# A minibinder at the surface of a phage tail tube assembly chaperone

The target, a phage tail tube assembly chaperone from Lacticaseibacillus: MKIKEAKLSDREHIVKATNRVMKATLALQVMMAEIDDVEDADLTPVEQLKQQQKLIDDVMNYITDTLKLNQKEQEKLDDLEFDDTVKIANHVVMRVQGYSEDDIAKLNREESQADDKSEAEAE

The starting minibinder: MRRRVVVFLIQQQEQGQQQQLQQLMQQVRRAMQSGNEDELEDAIIGLRQVIRRLRRSPNPDSPANKLLIAILEFLKEMLRMQLFKIRQRRKT

Predicted structure:
């Protein structure tokens, strides 16, 4: 499949849903699904910051490894706000999981409409 | 697999918001585990509402607030993908 991330470059990244890519994609999704697991252990403030750093690094590494970013593209990724980084990761995850760009565009339009309605109701 | 990032970010919020966020995270976890269509829909709605509230907070640009919003957006998209798959399977 071909994935384009305009915030990183103008090129199209060729991605195959290999076992490596699928395992990396599932690992990211599992990490995020378990992000609120608080069964025990008081972390020190430093340990909490390291967990935040690890989260950011894991998302960035997923994008870098899956799209096979070159040095210039990695520098652009480093300069993004994390909100944009997460949007890129979500786009890559959806494509790897088999959603077409048309499916993603439809889902994005539906979500934008749902957000507008929910905002009006909260007022 | 003990992830404390969200708990720490929730603790940076006002007490009333902390309880709301904790309840939301429990709702999200249950929806992901069950795969129930109605639970997924309700969790997505809750995520939209909380994300909007965080964006309207007094310090929307704080690093903690931005990181929390990004995490909640990622979770929302995961739930929306799961719901999409369920609905495609039920079209047959």
């Amino acid at each position: 499949m071909k994935i384009k991330e305009a915030k990183l470059s103008d090129r199209e990244h060729i991605v195959k849903a290999t076992n490596r890519v699928m395992k990396a994609t599932l690992a990211l999704q599992v990490m995020m699904a378990e992000i609120d697991d608080v069964e025990d252990a008081d972390l020190t403030p430093v340990e909490q910051l390291k967990q935040q750093q690890k989260l950011i690094d894991d998302v960035m590494n997923y994008i870098t490894d899956t799209l096979k970013l070159n040095q210039k593209e990695q520098e652009k990724l480093d300069d993004l706000e994390f909100d944009d980084t997460v949007k890129i990761a979500n786009h890559v995850v959806m494509r790897v999981q088999g959603y077409s760009e048309d499916d993603i565009a439809k889902l994005n339009r539906e979500e934008s409409q749902a957000d507008d309605k929910s905002e009006a109701e909260a007022e | 697999m003990r992830r404390r990032v969200v708990v720490f970010l929730i603790q940076q919020q006002e007490q009333g918001q902390q309880q709301q966020l904790q309840q939301l995270m429990q709702q999200v976890r249950r929806a992901m585990q069950s795969g129930n269509e109605d639970e997924l829909e309700d969790a997505i709605i809750g995520l939209r509402q909380v994300i909007r509230r965080l964006r309207r907070s007094p310090n929307p640009d704080s690093p903690a607030n931005k990181l929390l919003i990004a995490i909640l957006e990622f979770l929302k998209e995961m739930l929306r993908m799961q719901l999409f798959k369920i609905r495609q399977r039920r079209k047959t």

The binder's helix 4 lies across target L28, M32, L55, F82, V86 and M94, reaching toward Y99 and L107. Its N-terminal loop and helix 1 meet an acidic target loop around D36 and D40, while helix 3 faces target E111 to E119. All structures and binding outcomes here are computed predictions, not measurements. Each mutant is compared with the template, the best design up to that point.

## The N-terminal loop and helix 4

The first mutant combines R to M at position 2, E to D at position 77 and M to F at position 78. Against the target, it is predicted to perform worse than the template. M2 finds target M31, M32 and L55, and F78 stays against target Q29. D77 hydrogen-bonds to target N90 but no longer reaches M94, and binder V6 and V7 lose their contacts. The new nonpolar packing apparently does not cover these losses.

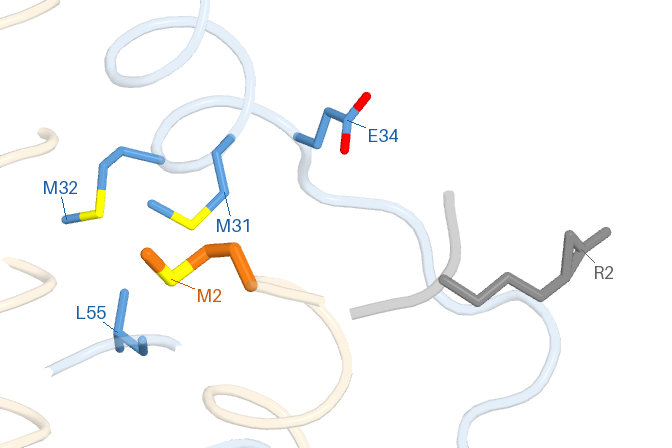
R to M at position 2 near target M31, M32 and L55, with the old binder laid onto the new pose, the old side chain gray, the new one orange and target residues blue. These views use one predicted model apiece and draw its polar contacts as dashes; a bond that most other predictions lack is treated as absent in the text.

With V to L at position 6, R to I at position 48 and E to T at position 77, the mutant behaves in the model as a compromised binder. L6 and T77 keep their predecessors' packing, and T77 adds a hydrogen bond to target N90. I48, however, only grazes the target and cannot form the salt bridge R48 makes with target E111, a plausible cost.

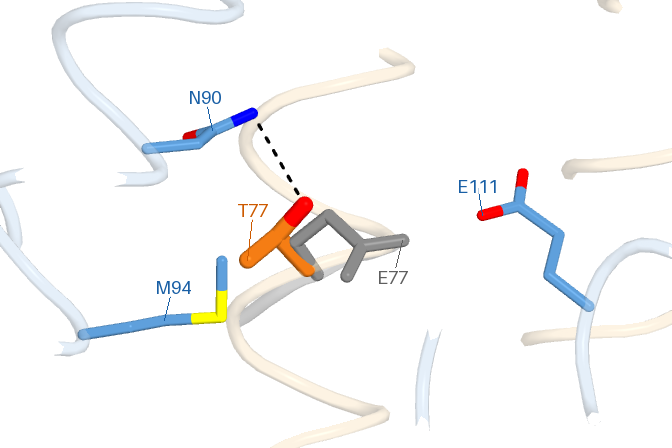
E to T at position 77, with target N90, M94 and E111.

R to E at position 3 with K to R at position 85 is expected to leave the binder just as able to bind. E3 hydrogen-bonds to the backbone of target I35 but brings negative charge near target E34 and D36. R85 gains hydrogen bonds to target Q97 and Y99. These effects may cancel, or may simply matter little.

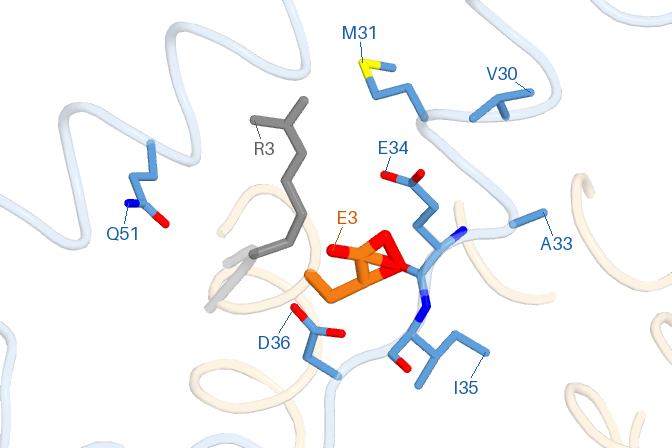
R to E at position 3, with target E34, I35 and D36.

In this binder, R to W at position 4 plus F to V at position 84 does not alter predicted binding. W4 rests on target A41 and L43 without the arginine's hydrogen bonds to the loop backbone. The smaller V84 keeps target Y99 but lets go of L107. Both sites seem to have some latitude.

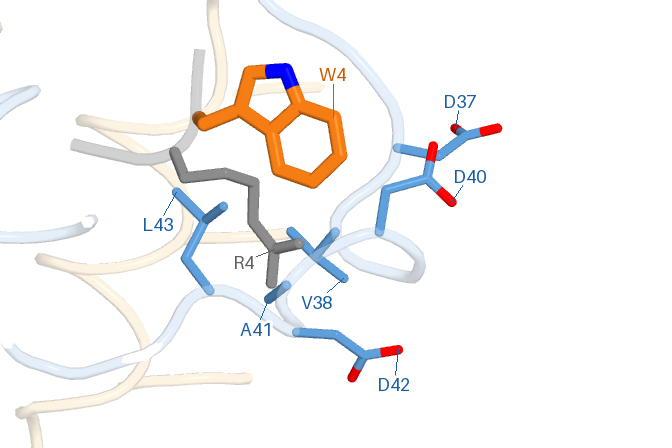
R to W at position 4, with target D40, A41 and L43.

What R to K at position 3 produces in the model is unaltered binding. The arginine lies against target E34 and I35, whereas the lysine only brushes them, suggesting that this packing contributes little in the starting pose.

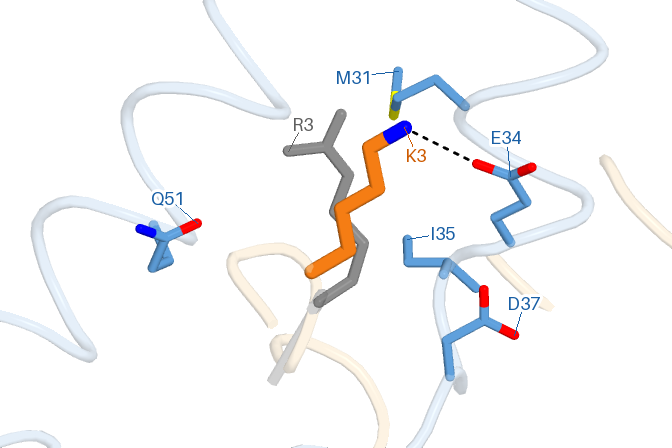
R to K at position 3, with target E34, I35 and D37.

## The central patch and its flanks

Against the target, the mutant with Q to R at position 22 and L to V at position 75 is predicted to outperform the template, and it becomes the new one. Position 22 has no lasting target contact before or after. V75 touches target M32 more lightly than the leucine does, while binder V5 gains target L55. A smaller side chain may let the surfaces settle differently, but the contacts offer no clear explanation, and neither mutation is tested alone.

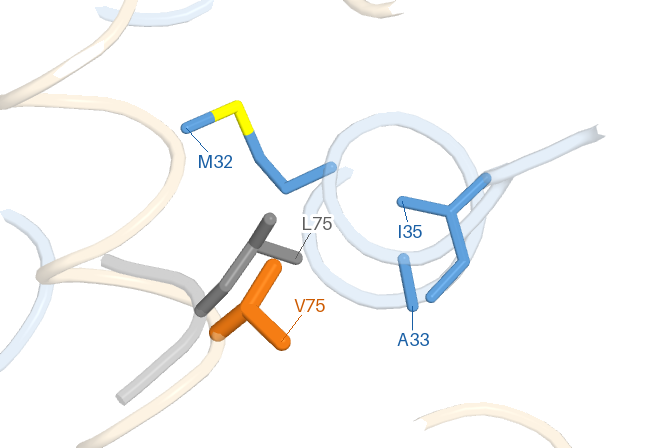
L to V at position 75, with target M32, A33 and I35.

A mutant carrying M to F at position 25 and F to W at position 74 behaves as a poorer binder in the prediction. F25 trades target I35 for D36. W74 keeps most of the phenylalanine's partners and reaches target V59, but binder A70, I71 and E77 lose contact with target V86, M32 and N90, respectively. The larger ring may prop its neighbors away from the surface.

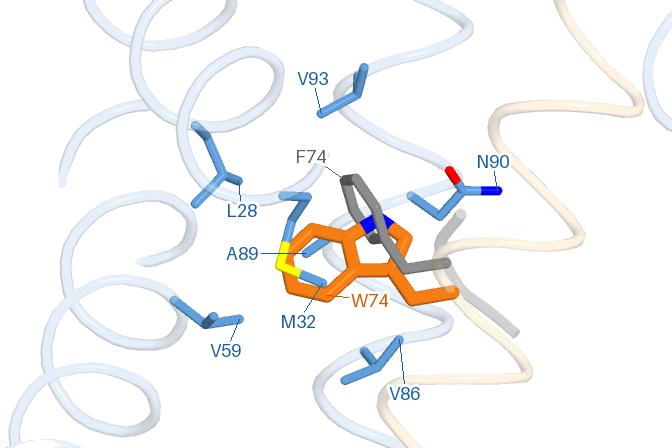
F to W at position 74, with target L28, M32, V59, V86 and N90.

L to K at position 67 with F to N at position 74 is expected to leave the binder far less able to bind. K67 hydrogen-bonds to target Q52 and N74 to target N90, but N74 loses target L28 and Q29. Both mutations put polar groups on a largely hydrophobic surface, where hydrogen bonds probably cannot repay the lost burial and the cost of shedding water.

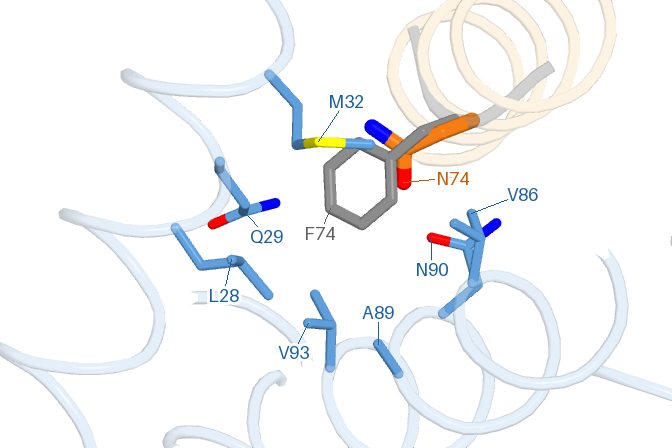
F to N at position 74, with target L28, Q29, M32, V86 and N90.

Together, R to L at position 3, Q to F at position 11 and F to S at position 74 sharply reduce predicted binding. L3 gains target I35, and F11 makes no persistent contact. S74 retains target M32 and hydrogen-bonds to N90, but gives up L28, Q29 and V86. Emptying the space the ring fills is the likeliest cause.

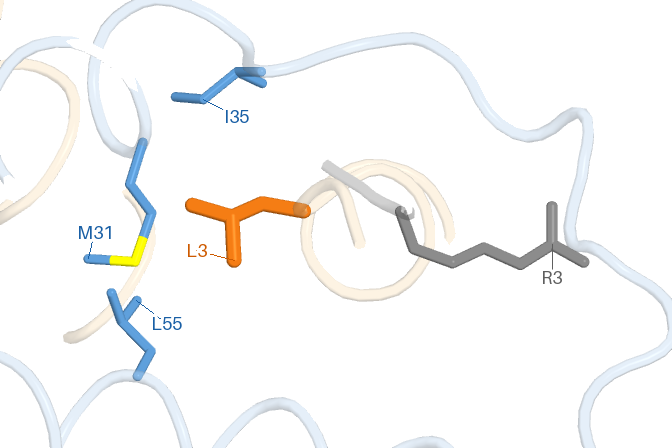
R to L at position 3 near target M31, I35 and L55, with the old binder laid onto the new pose.

What K to Y at position 66, E to K at position 77 and F to L at position 84 produce is weaker predicted binding. Y66 gains target F82 and D83, and L84 keeps the phenylalanine's partners. K77 replaces a repulsion from target E111 with a salt bridge, which looks attractive in isolation. Yet binder R48 loses its own bridge to E111 and turns to target D115, so the lysine may merely displace an existing partner.

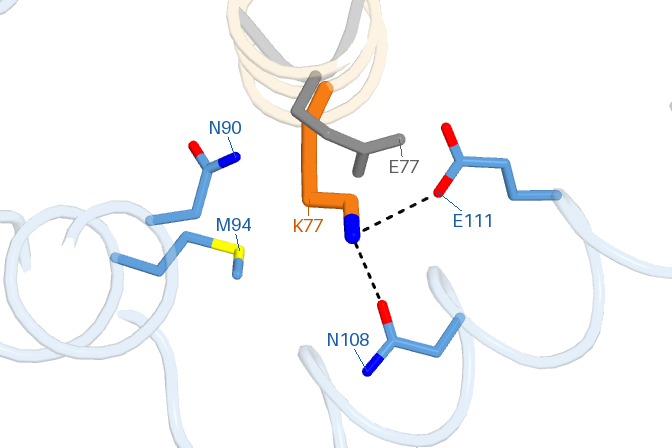
E to K at position 77, with target N90, M94, N108 and E111.

The next mutant has R to H at position 48, A to I at position 70 and I to W at position 71, and is predicted to perform far worse than the template. The model cannot place it on the target with confidence, so there are no new contacts to interpret. In the template, A70 sits against target F82 and V86, I71 against target M32 and L55, and R48 pairs with target E111. Crowding at the core and loss of that charge pair are both possible causes.

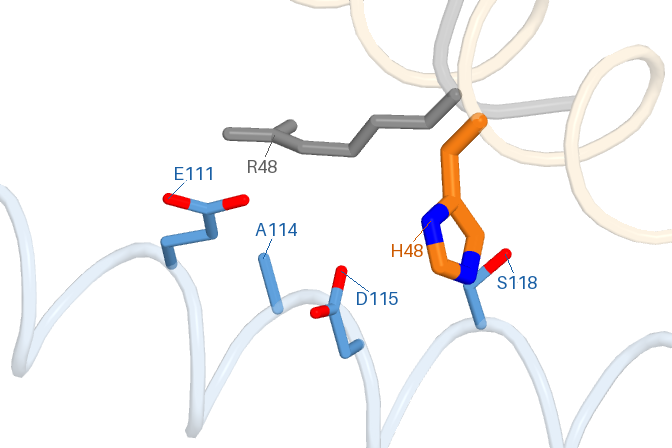
R to H at position 48, with target E111, A114, D115 and S118.

## Helix 1 and the acidic loop

With R to S at position 4, the mutant behaves in the model as a binder equivalent to the template. The arginine lies along target E34 and D36, while the serine contacts target E34 and I35 and hydrogen-bonds to the E34 backbone. Neither length nor positive charge appears necessary here.

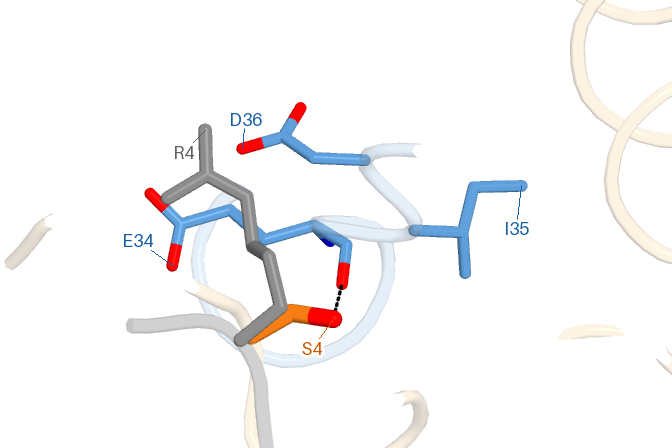
R to S at position 4, with target E34, I35 and D36.

F to V at position 8 is expected to leave the binder better able to bind, and this mutant becomes the template. V8 keeps target L43 and Q48 and adds Q51. Nearby, binder V6, V7 and L9 gain target M32, I35 and Q52, respectively, although V5 loses target Q51 and Q52. With only one mutation, the credit is clear. The likely reason is that removing the ring lets helix 1 seat more comfortably.

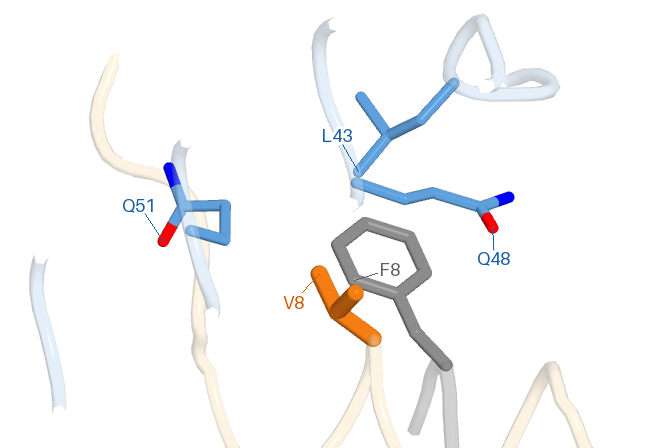
F to V at position 8, with target L43, Q48 and Q51.

In this binder, V to I at position 5, V to N at position 7 and Q to R at position 11 boost predicted binding, and all three are carried forward. I5 holds target L55 and extends to Q51. N7 exchanges packing on target I35 for a hydrogen bond to the D36 backbone. R11 forms a salt bridge with target D42, where the glutamine only skims D40. Each suits its surroundings, but their separate shares are unknown.

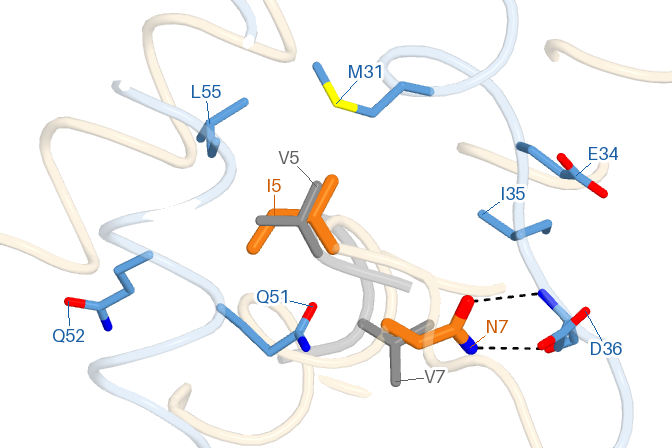
V to I at position 5 and V to N at position 7, with target I35, D36, Q51 and L55.

## Helix 3, helix 4 and the N-terminal loop

What R to Q at position 52 and K to R at position 85 produce is essentially unaltered predicted binding. Q52 in the binder gives up the arginine's hydrogen bond to target S118 and its contact with A122. R85 again hydrogen-bonds to target Q97 and Y99, and again brings no net gain. These peripheral contacts may be of little value, or may offset each other.

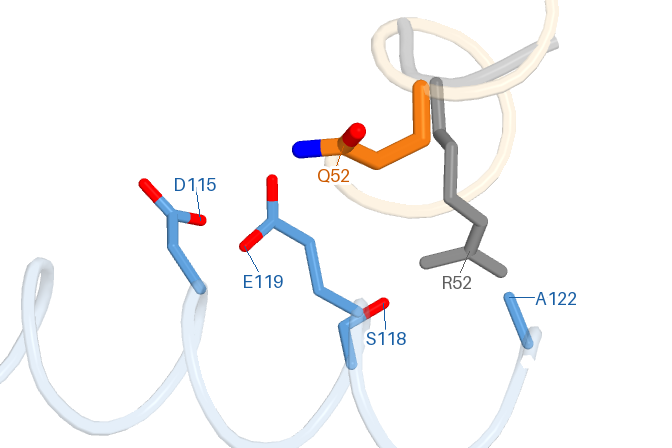
R to Q at position 52, with target D115, S118, E119 and A122.

Against the target, R to L at position 48 with F to M at position 74 is predicted to perform far worse than the template. L48 touches target A114 and S118 but cannot pair with E111. M74 keeps target L28, M32 and N90 while losing Q29, V86 and V93. Hydrophobicity alone may not replace the ring's shape, although the missing salt bridge could share the blame.

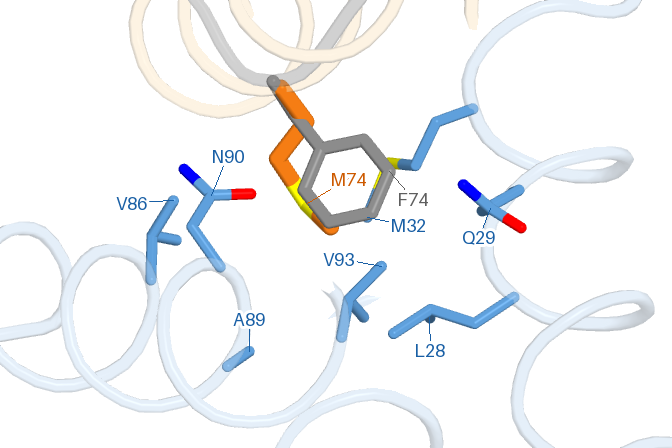
F to M at position 74, with target L28, M32, V86, N90 and V93.

The mutant with R to V at position 3 and I to R at position 10 behaves in the model as a compromised binder. In this template, R3 forms a salt bridge with target D40, hydrogen-bonds to the A41 backbone and lies against L43. V3 instead meets target K54, and the pose shifts. Position 10 stays clear of the target. Position 3, tolerant in the starting design, may have become an anchor since.

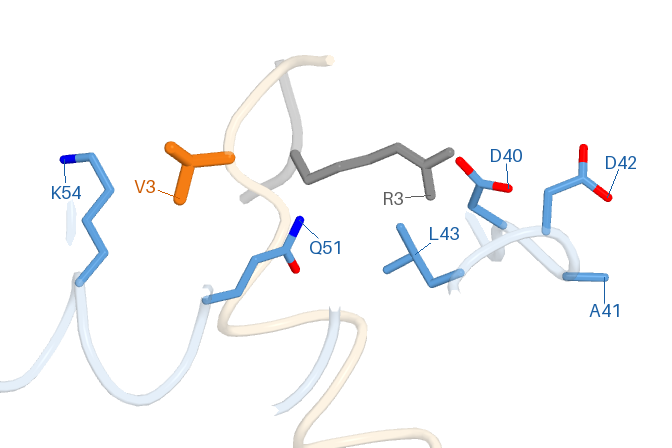
R to V at position 3, with target D40, A41, L43 and K54.

R to M at position 3, E to H at position 77 and M to N at position 78 are expected to leave the binder less able to bind. M3 stays near target A41 and L43 but lacks the arginine's polar bonds. H77 loses target M94, and N78 hydrogen-bonds to target Q29 while losing A33. Any of these losses could contribute.

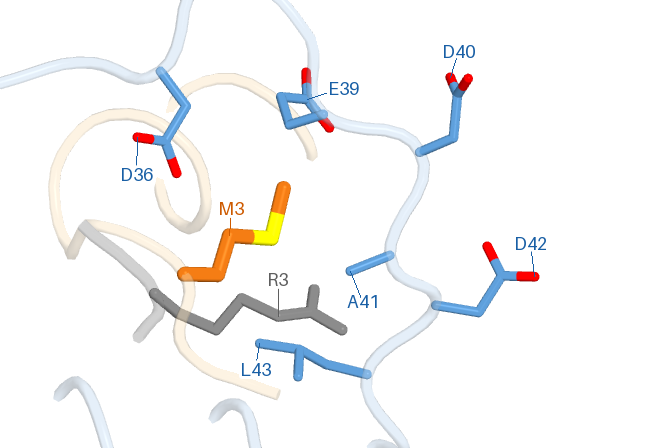
R to M at position 3, with target D40, A41 and L43.

In this binder, R to V at position 4 with K to M at position 85 does not alter predicted binding. V4 keeps contact with target E34, I35 and D36 but forfeits the salt bridges to E34 and D36, and M85 settles against target Y99. Such exposed charge pairs probably add little.

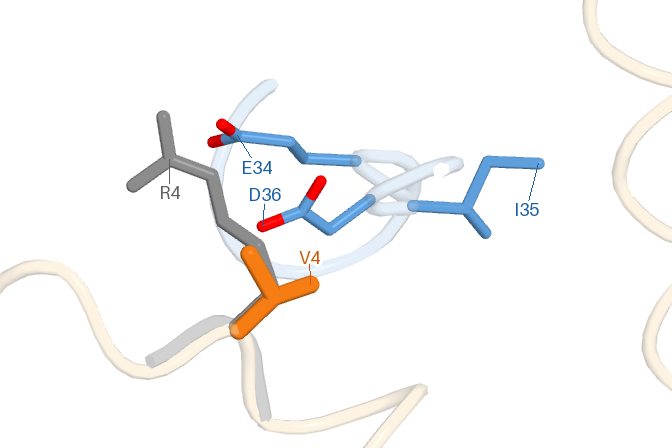
R to V at position 4, with target E34, I35 and D36.

## The interface as a whole

The best design is the template with I5, N7, V8, R11, R22 and V75. It is predicted to bind far better than the start, with a confidently modelled interface.

Its sequence: MRRRIVNVLIRQQEQGQQQQLRQLMQQVRRAMQSGNEDELEDAIIGLRQVIRRLRRSPNPDSPANKLLIAILEFVKEMLRMQLFKIRQRRKT

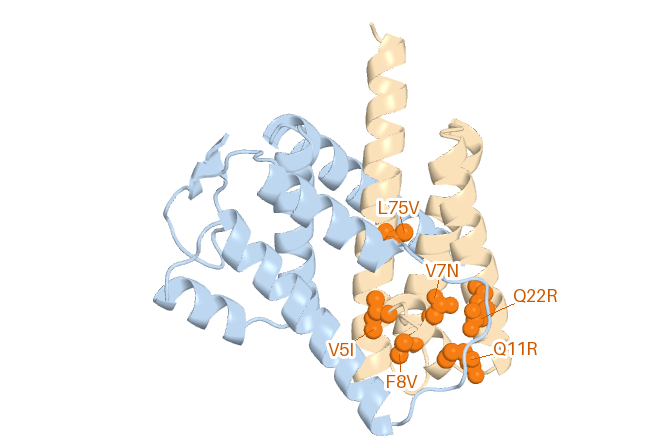
The final complex, with the target pale blue, the binder pale orange and side chains that differ from the start as orange spheres.

The predictions favor a closely fitted hydrophobic face on helix 4. At its center is F74, spanning target L28, M32, V86 and V93, supported by L67, A70, I71 and a compact V75. Every mutant with a larger, polar or flexible replacement for F74 fares worse, though each also carries other mutations. Polar residues at 67 and added bulk at 70 and 71 are best avoided, on similarly indirect evidence.

On helix 1, the predictions favor valine over phenylalanine at position 8, the one gain traced to a single mutation. They also favor the combination of I5 against target L55, N7 at the target D36 backbone and R11 beside target D42.

Positive charge appears useful at particular places: R48 opposite target E111 and, in the final pose, R3 opposite target D40. E77 is worth keeping despite its proximity to target E111, since no mutant replacing it matches its template. Positions 4 and 85 accept varied side chains, and extra contacts there bring no predicted gain. Overall, the models favor preserving the fit of the core over adding hydrogen bonds or bulk.